User: Which surface of the DUF3794 domain-containing protein from Bacilli does this nanobody cover?

Target: MVNGTVPPTTTFAPGCPVANPQTCCQIVVEFKTQLVPPALDLGEDTIRNVNVEVVGPVIEGVCPEKVIVCGKVRKTFEYTAVLDNGMTMINTITDERPFQCVIDRDDANAGDQFEVVGSAVLCKGMPRVQNSGEHKGPNDTTVTVFWKVLEKDIIKVCIRKVIPE

Starting nanobody: QVQLVESGGGLVQAGGSLRLSCAASGFTRRIKLMGWYRQAPGKEREFVAAIAWKRDISYYADSVKGRFTISRDNAKNTVYLQMNSLKPEDTAVYYCAVHRDYFWDSEESADYWGQGTQVTVSS

Folding the sequences together gives this model.
């Protein structure tokens, strides 16, 4: 028994390539993230070091002429938090959102096998802080803070049909 | 590495105005905040105001908010403090300070200090 290894090209004959089209979905994933403790207003520097990745995209279902993909988007960022006593600290948040997308495939039928061949973050939106207010700040200051941040990302997931030998 | 020179202090009657200036020289490329502290005789040095070096965001002690305005001129590496509606309680030596981070939680957060300029407000 061959243990755990499948040759990468076992589904293709040599010679003139037969098209096995790669098709993709693109979707917007929206993050509405609570900031507790709230974020100090630093203008464009309020939300920093944003990293976004697509996690675990898989085929969820195959229907006539349709394939459903699901997964998660994971976002990590940092901000300067203002504590109840007015002191500040650097806070880092990891937030996740599930996603689903539908890909039209003329060659899909129930029971057919598809695979995810890639994913990408195409665009990271600018973070937009929300839910502003006044808060005690350091050294007897009163500062503007935000309790929420909105950020949208565009992701892409690509699939192709698994061709039986 | 950074030298700070304050000017504009002096004697003024209550209700009057003064404008302080602080010019920075030397290795200034990592300035994040620039601002002012003050120390009255027998008291601890206290925060007055600061401005972000690359943003139009300012922070004020509650005791001066609405009366003082901080501004900057990046071409001259200079910060200004316009002090209006002055009170005898504003009498102090005013120190310019530079922070290389966005913290002003204590005076230890400041990286560089000026020599100070006296402001005296008579009643």
């Amino acid at each position: 028994m061959v243990n755990g290894t499948v040759p990468p090209t076992t589904t293709f004959a040599p010679g003139c390539p037969v098209a096995n089209p790669q098709t993709c979905c693109q979707i917007v994933v929206e993050f509405k993230t609570q900031l507790v403790p709230p974020a100090l207003d630093l203008g464009e520097d309020t939300i920093r070091n944003v990293n976004v990745e697509v996690v675990g995209p898989v085929i969820e279902g195959v229907c006539p002429e349709k394939v459903i993909v699901c997964g998660k988007v994971r976002k990590t960022f940092e901000y300067t938090a203002v504590l109840d006593n007015g002191m500040t600290m650097i806070n880092t948040i990891t937030d996740e959102r599930p996603f689903q997308c539908v890909i039209d495939r003329d060659d899909a039928n129930a029971g057919d096998q598809f695979e995810v061949v890639g994913s990408a973050v195409l665009c990271k939106g600018m973070p937009r802080v929300q839910n502003s207010g006044e808060h005690k700040g350091p050294n007897d200051t009163t500062v503007t803070v935000f309790w929420k941040v909105l950020e949208k990302d565009i992701i892409k997931v690509c699939i192709r049909k698994v061709i039986p030998e | 590495q950074v030298q700070l020179v304050e000017s504009g202090g002096g004697l003024v009657q209550a209700g009057g105005s003064l404008r302080l200036s602080c010019a920075a020289s030397g290795f200034t490329r990592r300035i994040k905040l620039m601002g002012w502290y003050r120390q009255a005789p027998g008291k601890e040095r206290e925060f007055v105001a600061a401005i972000a070096w690359k943003r139009d965001i300012s922070y004020y002690a509650d005791s001066v908010k609405g009366r003082f305005t901080i501004s900057r001129d990046n071409a001259k590496n200079t910060v200004y403090l316009q002090m209006n509606s002055l009170k005898p309680e504003d009498t102090a030596v005013y120190y310019c300070a530079v922070h290389r981070d966005y913290f002003w939680d204590s005076e230890e957060s400041a990286d560089y200090w000026g020599q100070g300029t006296q402001v005296t407000v008579s009643s």

Advisor: It covers a patch of loops and strands. CDR2 meets the target's acidic loop from Leu40 to Asp45, CDR3 reaches across to the Met87–Ile90 strand and Pro138, and framework residues lie along target Asn139 to Thr142. Numbering runs sequentially along each chain, without an antibody scheme. All structures and binding effects here are computed, and only experiments could confirm them.

User: What happens with Asp101 to Gly and Phe103 to Leu in CDR3?

Advisor: Predicted affinity is about unchanged, so the start remains the working design. Neither side chain at 101 holds a steady contact. Leu103 keeps phenylalanine's packing on target Thr88 and Ile90 and adds Met89, suggesting that a ring is optional here. Nearby contacts shift both ways, with binder Tyr102 reaching target Arg48 but losing its hydrogen bond to Asp45.

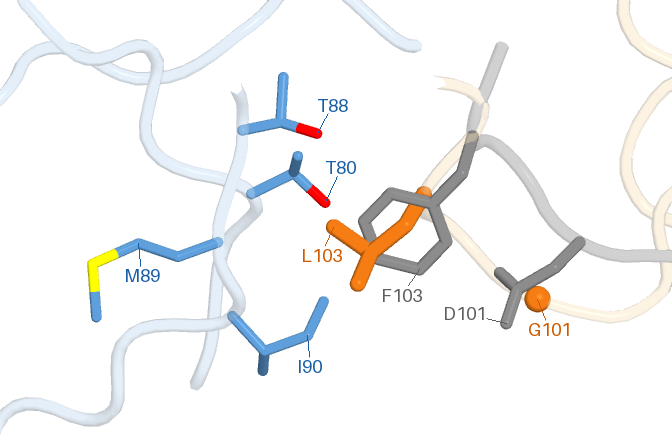
Phe103 to Leu and Asp101 to Gly near target Thr88, Met89 and Ile90, with old side chains gray, new ones orange and target residues blue. Only one of the repeated predictions is pictured each time, with dashes for its possible hydrogen bonds; the text counts only contacts that most of the models share.

User: And Arg55 to Asn, Trp104 to Pro and Asp105 to Tyr?

Advisor: The modelled interaction gets weaker, with no reliable pose. Arg55 in CDR2 forms salt bridges with target Glu44 and Asp45, while binder Trp104 and Asp105 both hydrogen-bond through their backbones to target Asn139. Proline lacks a backbone NH and may distort the loop, but any of these substitutions could contribute.

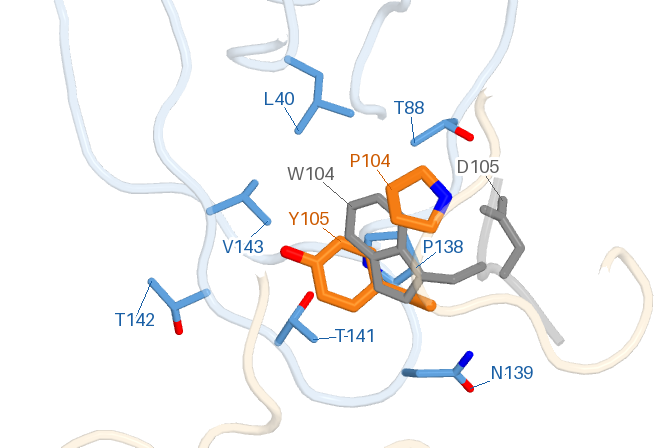
Asp105 to Tyr and Trp104 to Pro, overlaid on the earlier pose near target Thr88, Pro138 and Asn139.

User: What about Tyr102 to Ile with Phe103 to Leu?

Advisor: Predicted affinity falls, and the binder's placement becomes uncertain. Tyr102 rests on target Leu42 and hydrogen-bonds to Asp45, which isoleucine's side chain cannot do. Since Leu103 is tolerated in the first candidate, position 102 is the likelier cause.

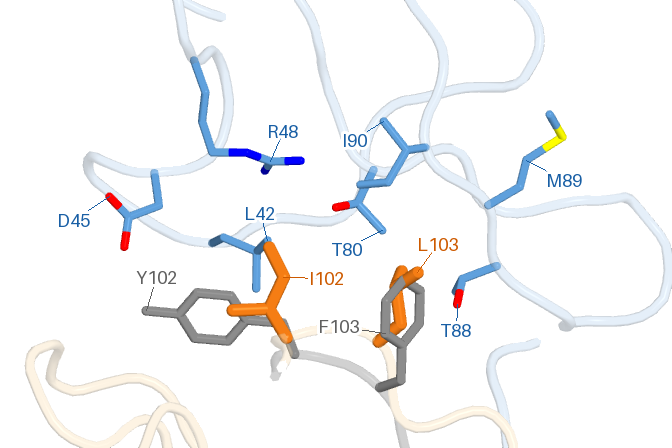
Tyr102 to Ile and Phe103 to Leu beside target Leu42, Asp45, Thr88 and Ile90.

User: How do Arg55 to Ser, Tyr59 to Arg and Phe103 to Trp fare?

Advisor: They weaken the modelled interaction and leave no trustworthy pose. Serine cannot form Arg55's salt bridges, Tyr59 in CDR2 gives up the hydroxyl suited to bonding with target Asp41's backbone, and tryptophan may crowd the strand. These effects cannot be separated.

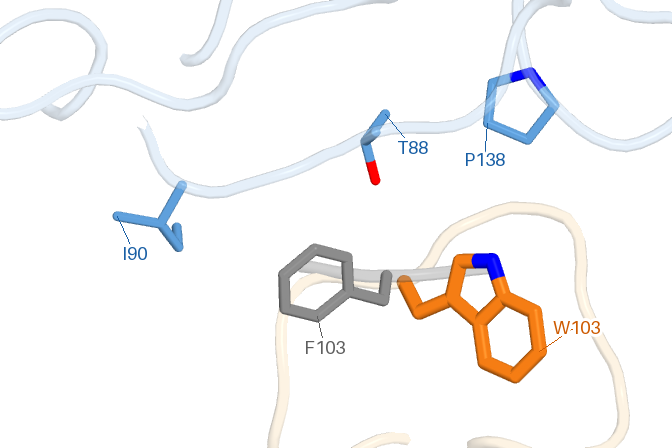
Phe103 to Trp, superimposed on the earlier pose by target Thr88, Ile90 and Pro138.

User: Suppose Arg55 to Gly accompanies Phe103 to Leu?

Advisor: Predicted affinity rises, and this becomes the working design. Gly55 makes no lasting contact, so the salt bridges appear dispensable, and neighboring Lys54 now lies against target Glu44 and Asp45. Leu103 again adds target Met89, and Tyr102 reaches Arg48, though binder Asp105 loses its backbone bond to Asn139. Glycine may let CDR2 settle differently, but neither substitution appears alone.

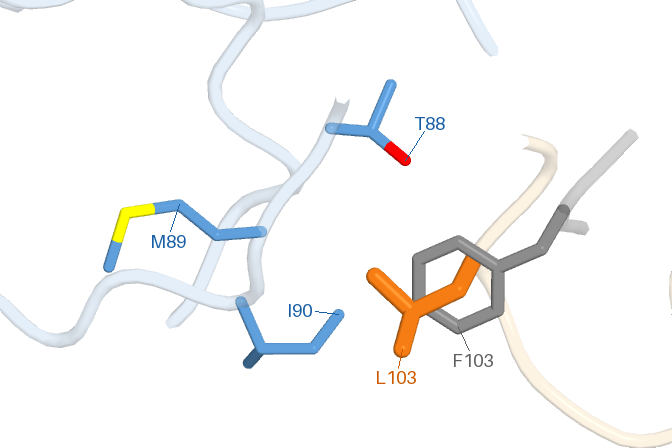
Phe103 to Leu against target Thr88, Met89 and Ile90.

User: From there, what do Trp104 to Tyr and Asp105 to Trp do?

Advisor: The modelled interaction gets much weaker, without a dependable pose. In the working design, Trp104 leans on target Pro138 and Thr141, and Asp105 hydrogen-bonds to both the side chain and backbone of target Thr88. A bulky indole at 105 probably cannot reproduce that close polar fit, although Tyr104 may also matter.

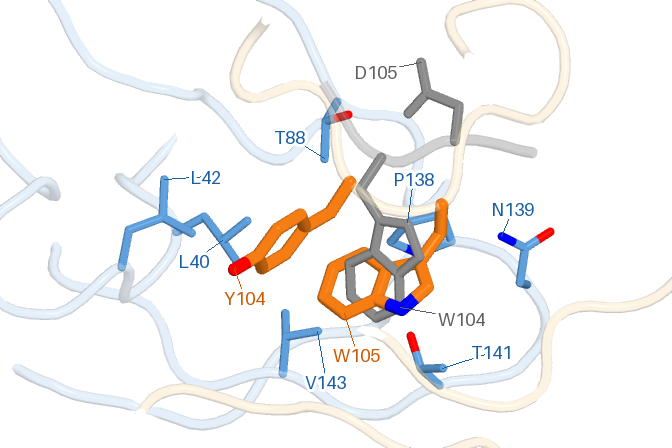
Asp105 to Trp and Trp104 to Tyr near target Thr88, Pro138 and Thr141.

User: And Ile57 to Val, Asp105 to Ala and Ser106 to Arg?

Advisor: Predicted affinity falls sharply, and no clear binding arrangement emerges. Ile57 in CDR2 covers target Asp41, Leu42 and Gly43, while Ser106 only grazes target Asn139. Valine shortens the former and arginine enlarges the latter. Alanine has no polar side chain to offer target Thr88, a plausible part of the loss.

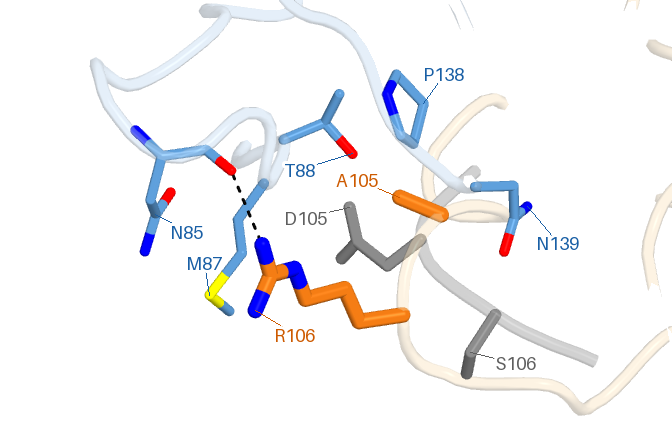
Asp105 to Ala and Ser106 to Arg by target Met87, Thr88 and Asn139.

User: What comes of Tyr102 to Gln with Asp105 to Ile?

Advisor: A much weaker modelled interaction, with the pose unresolved. Tyr102 spans target Leu42, Asp45 and Arg48, and its backbone bonds to Thr80. Glutamine lacks that broad ring, while isoleucine removes the polar group facing target Thr88. Either could be costly.

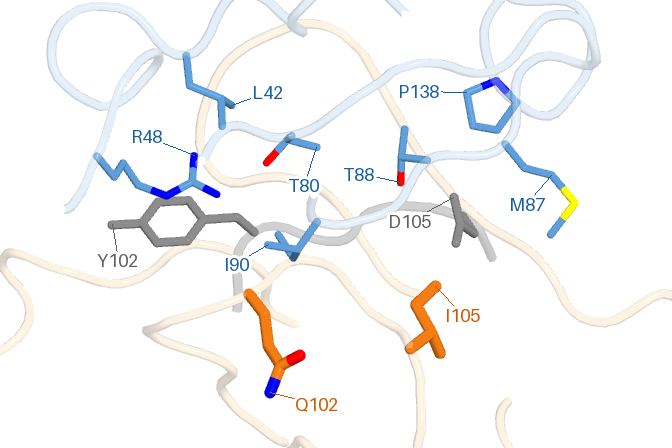
Tyr102 to Gln and Asp105 to Ile among target Leu42, Arg48, Thr80 and Thr88.

User: How about Leu33 to Tyr in CDR1 and Leu103 to Trp?

Advisor: Predicted affinity falls steeply, and the docking is uncertain. Leu33 just brushes target Leu42, whereas Leu103 sits along target Thr88 to Ile90. Both replacements are larger, so crowding is a reasonable guess at either site.

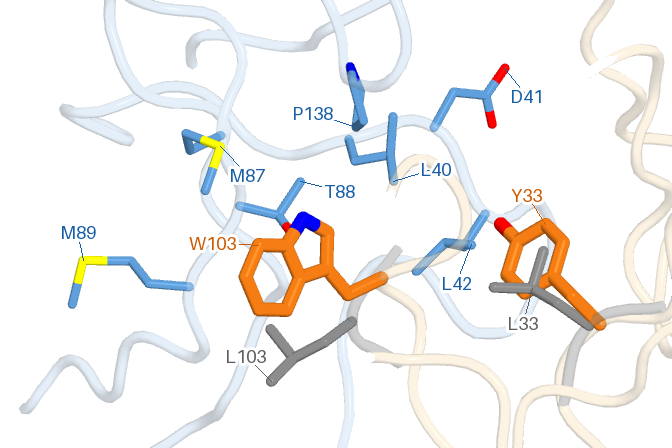
Leu103 to Trp and Leu33 to Tyr, placed on the earlier pose near target Leu42, Thr88 and Met89.

User: What is the effect of Trp104 to Phe and Asp105 to Asn?

Advisor: The modelled interaction gets stronger, and both substitutions join the working design. Phe104 stays on target Pro138, leaves Thr141, and switches its backbone hydrogen bond from Thr88 to Asn139. Asn105 preserves aspartate's packing on target Met87 and its bonds to Thr88. A smaller ring may seat better, and a neutral amide may be easier to bury, but the credit belongs to the pair.

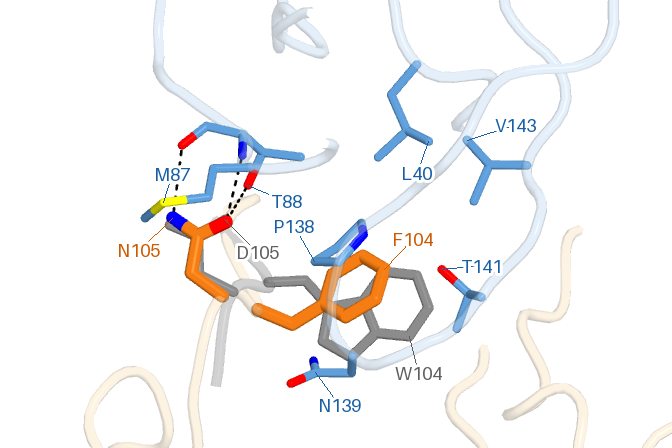
Asp105 to Asn and Trp104 to Phe near target Met87, Thr88, Pro138 and Asn139.

User: What follows from Tyr59 to His, Leu103 to His and Phe104 to Leu?

Advisor: Predicted affinity falls a long way, with no convincing pose. Tyr59 lies on target Leu40 and Val143 while bonding to Asp41's backbone, and histidine may be too short to do both. His103 also puts a polar ring by the strand, and Leu104 removes the aromatic face from target Pro138.

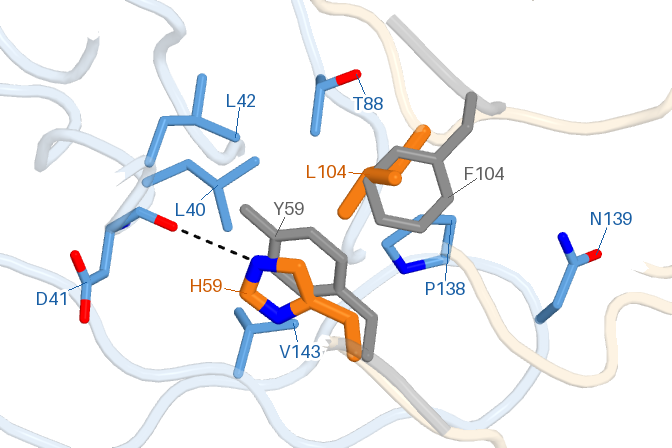
Phe104 to Leu and Tyr59 to His around target Leu40, Asp41, Pro138 and Val143.

User: And Ile57 to Tyr, Tyr102 to Met and Leu103 to Tyr?

Advisor: The modelled interaction weakens greatly, and the binder finds no settled position. Binder Ile57 and Tyr102 both touch target Leu42, so enlarging one and making the other flexible may spoil their joint fit. Tyr103 adds bulk by the target strand, further clouding the cause.

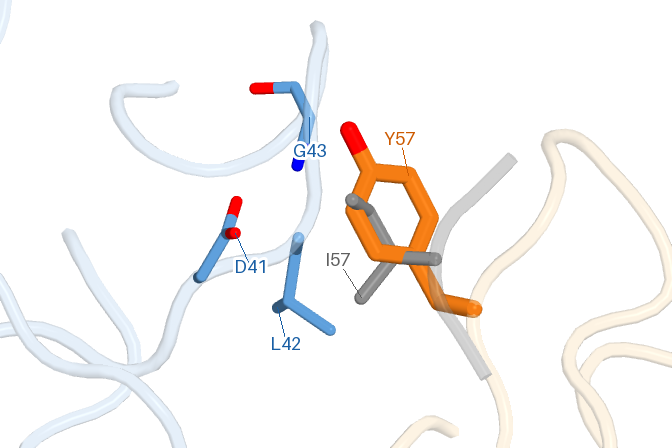
Ile57 to Tyr beside target Asp41, Leu42 and Gly43.

User: What about Arg30 to Ser in CDR1 with Tyr102 to Ile?

Advisor: Predicted affinity falls markedly. Position 30 has no steady contact before or after. Ile102 keeps target Leu42 and gains Ile90, but loses Arg48 and the hydrogen bonds to Asp45 and Thr80. Binder Lys54 also leaves Asp45, and new bonds from framework Asp62 to target Thr142 do not compensate. Losing the tyrosine is the likeliest explanation.

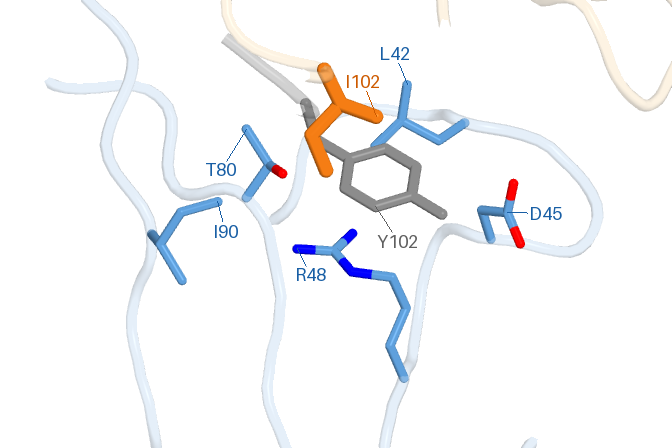
Tyr102 to Ile amid target Leu42, Asp45, Arg48, Thr80 and Ile90.

User: How does the candidate with Tyr59 to Asp and Asn105 to Met do?

Advisor: Its modelled interaction is far weaker and its pose unreliable. Aspartate replaces the ring on target Leu40 and Val143 with a negative charge near an acidic loop. Methionine is poorly suited to Asn105's hydrogen bonds with target Thr88. Both may hurt.

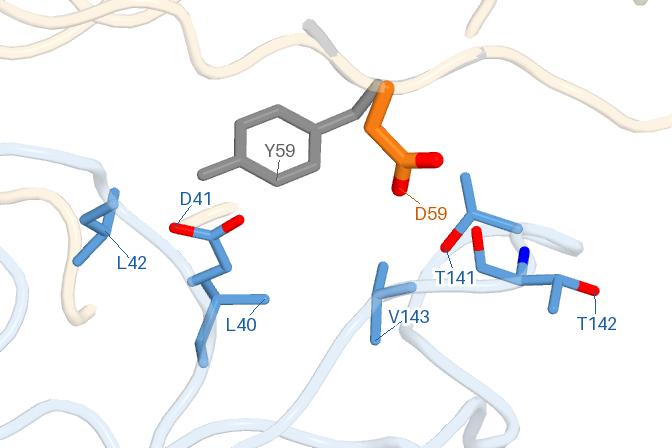
Tyr59 to Asp, laid over the earlier pose near target Leu40, Asp41 and Val143.

User: And Tyr59 to Ser with Phe104 to Tyr?

Advisor: Predicted affinity again falls heavily, with no credible pose. Serine keeps a hydroxyl at 59 but probably cannot reach target Asp41 or cover Leu40. Tyr104 adds a hydroxyl to the ring on target Pro138, where it may lack room or a partner.

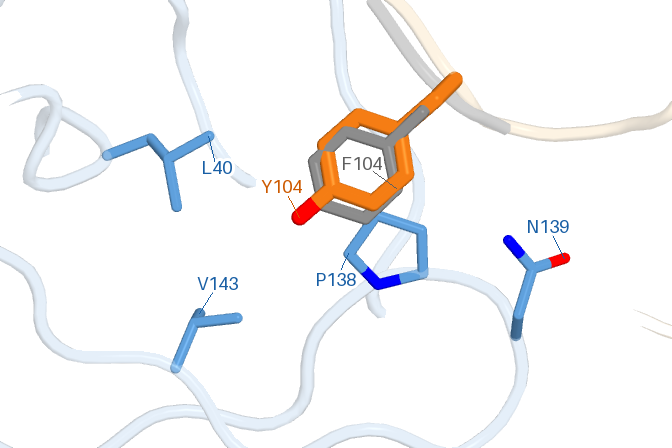
Phe104 to Tyr by target Leu40, Pro138, Asn139 and Val143.

User: What do Leu103 to Gln, Ser106 to Asp and Glu108 to Ser bring?

Advisor: Predicted affinity rises, and all three enter the working design. Gln103 retains leucine's packing on target Thr88, Met89 and Ile90 and adds hydrogen bonds to Thr88's side chain and backbone. Binder Asn105 gains a backbone bond to target Asn139. Position 106 still only skims Asn139, and 108 still has no stable contact. Glutamine thus offers the most visible explanation, though it is not isolated.

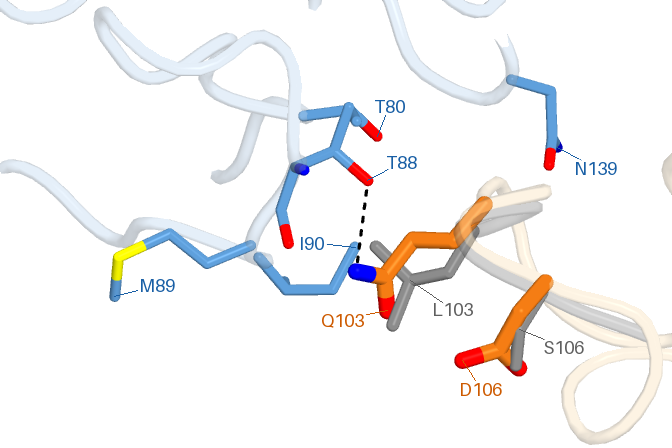
Leu103 to Gln and Ser106 to Asp near target Thr88, Met89, Ile90 and Asn139.

User: What happens with Ile57 to Leu and Tyr102 to Thr?

Advisor: The modelled interaction gets far weaker, and the pose is indeterminate. Leucine changes the branching against target Asp41 to Gly43. Threonine is probably too short to span target Leu42, Asp45 and Arg48 as Tyr102 does.

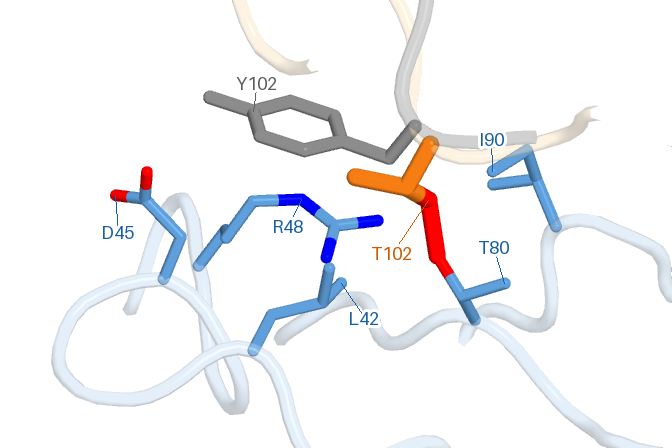
Tyr102 to Thr near target Leu42, Asp45 and Arg48.

User: And Arg100 to Lys, Tyr102 to Ile and Gln103 to Leu in CDR3?

Advisor: Predicted affinity falls substantially. Position 100 makes no steady contact either way. Ile102 touches target Leu42, Arg48 and Ile90 but loses Asp45 and the backbone bond to Thr80. Leu103 keeps the strand packing without the bonds to target Thr88. Nonpolar contact alone seems insufficient here.

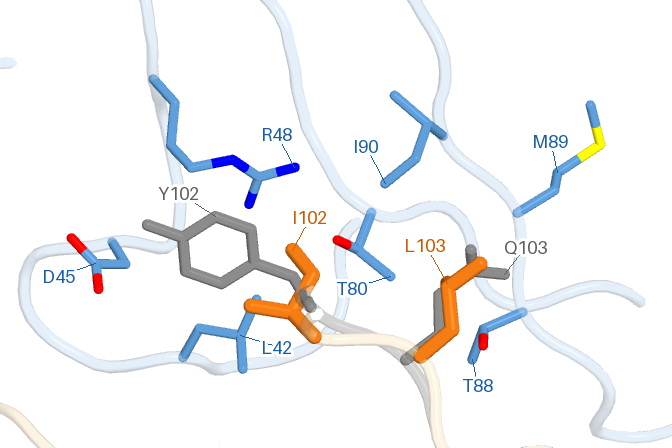
Tyr102 to Ile and Gln103 to Leu by target Asp45, Thr80, Thr88 and Ile90.

User: Which design comes out best overall?

Advisor: The one with Arg55 to Gly, Phe103 to Gln, Trp104 to Phe, Asp105 to Asn, Ser106 to Asp and Glu108 to Ser. Its predicted affinity is far above the start's, with moderate confidence in the modelled interface.

Final nanobody: QVQLVESGGGLVQAGGSLRLSCAASGFTRRIKLMGWYRQAPGKEREFVAAIAWKGDISYYADSVKGRFTISRDNAKNTVYLQMNSLKPEDTAVYYCAVHRDYQFNDESSADYWGQGTQVTVSS

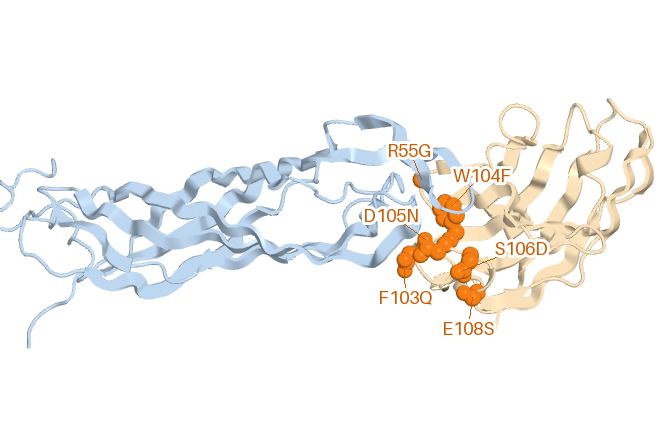
The whole final complex, with the target pale blue, the binder pale orange and side chains differing from the start as orange spheres.

User: So what does this target want from a binder?

Advisor: The predictions favor a CDR3 with tyrosine at 102 across target Leu42, Asp45 and Arg48, amides at 103 and 105 that pack along the strand and hydrogen-bond to target Thr88, and phenylalanine at 104 on target Pro138. In CDR2, they favor keeping Ile57 and Tyr59 against the target's Leu40–Gly43 stretch, while 55 needs no salt bridge. Framework Phe47, Asp62 and Lys65 contact target Asn139 to Thr142, but are never varied.

Because substitutions come in groups, the cautions are inferences. The predictions argue against replacing Tyr59 or Tyr102, reshaping Ile57, putting tryptophan at 103, or placing bulky or nonpolar side chains at 105.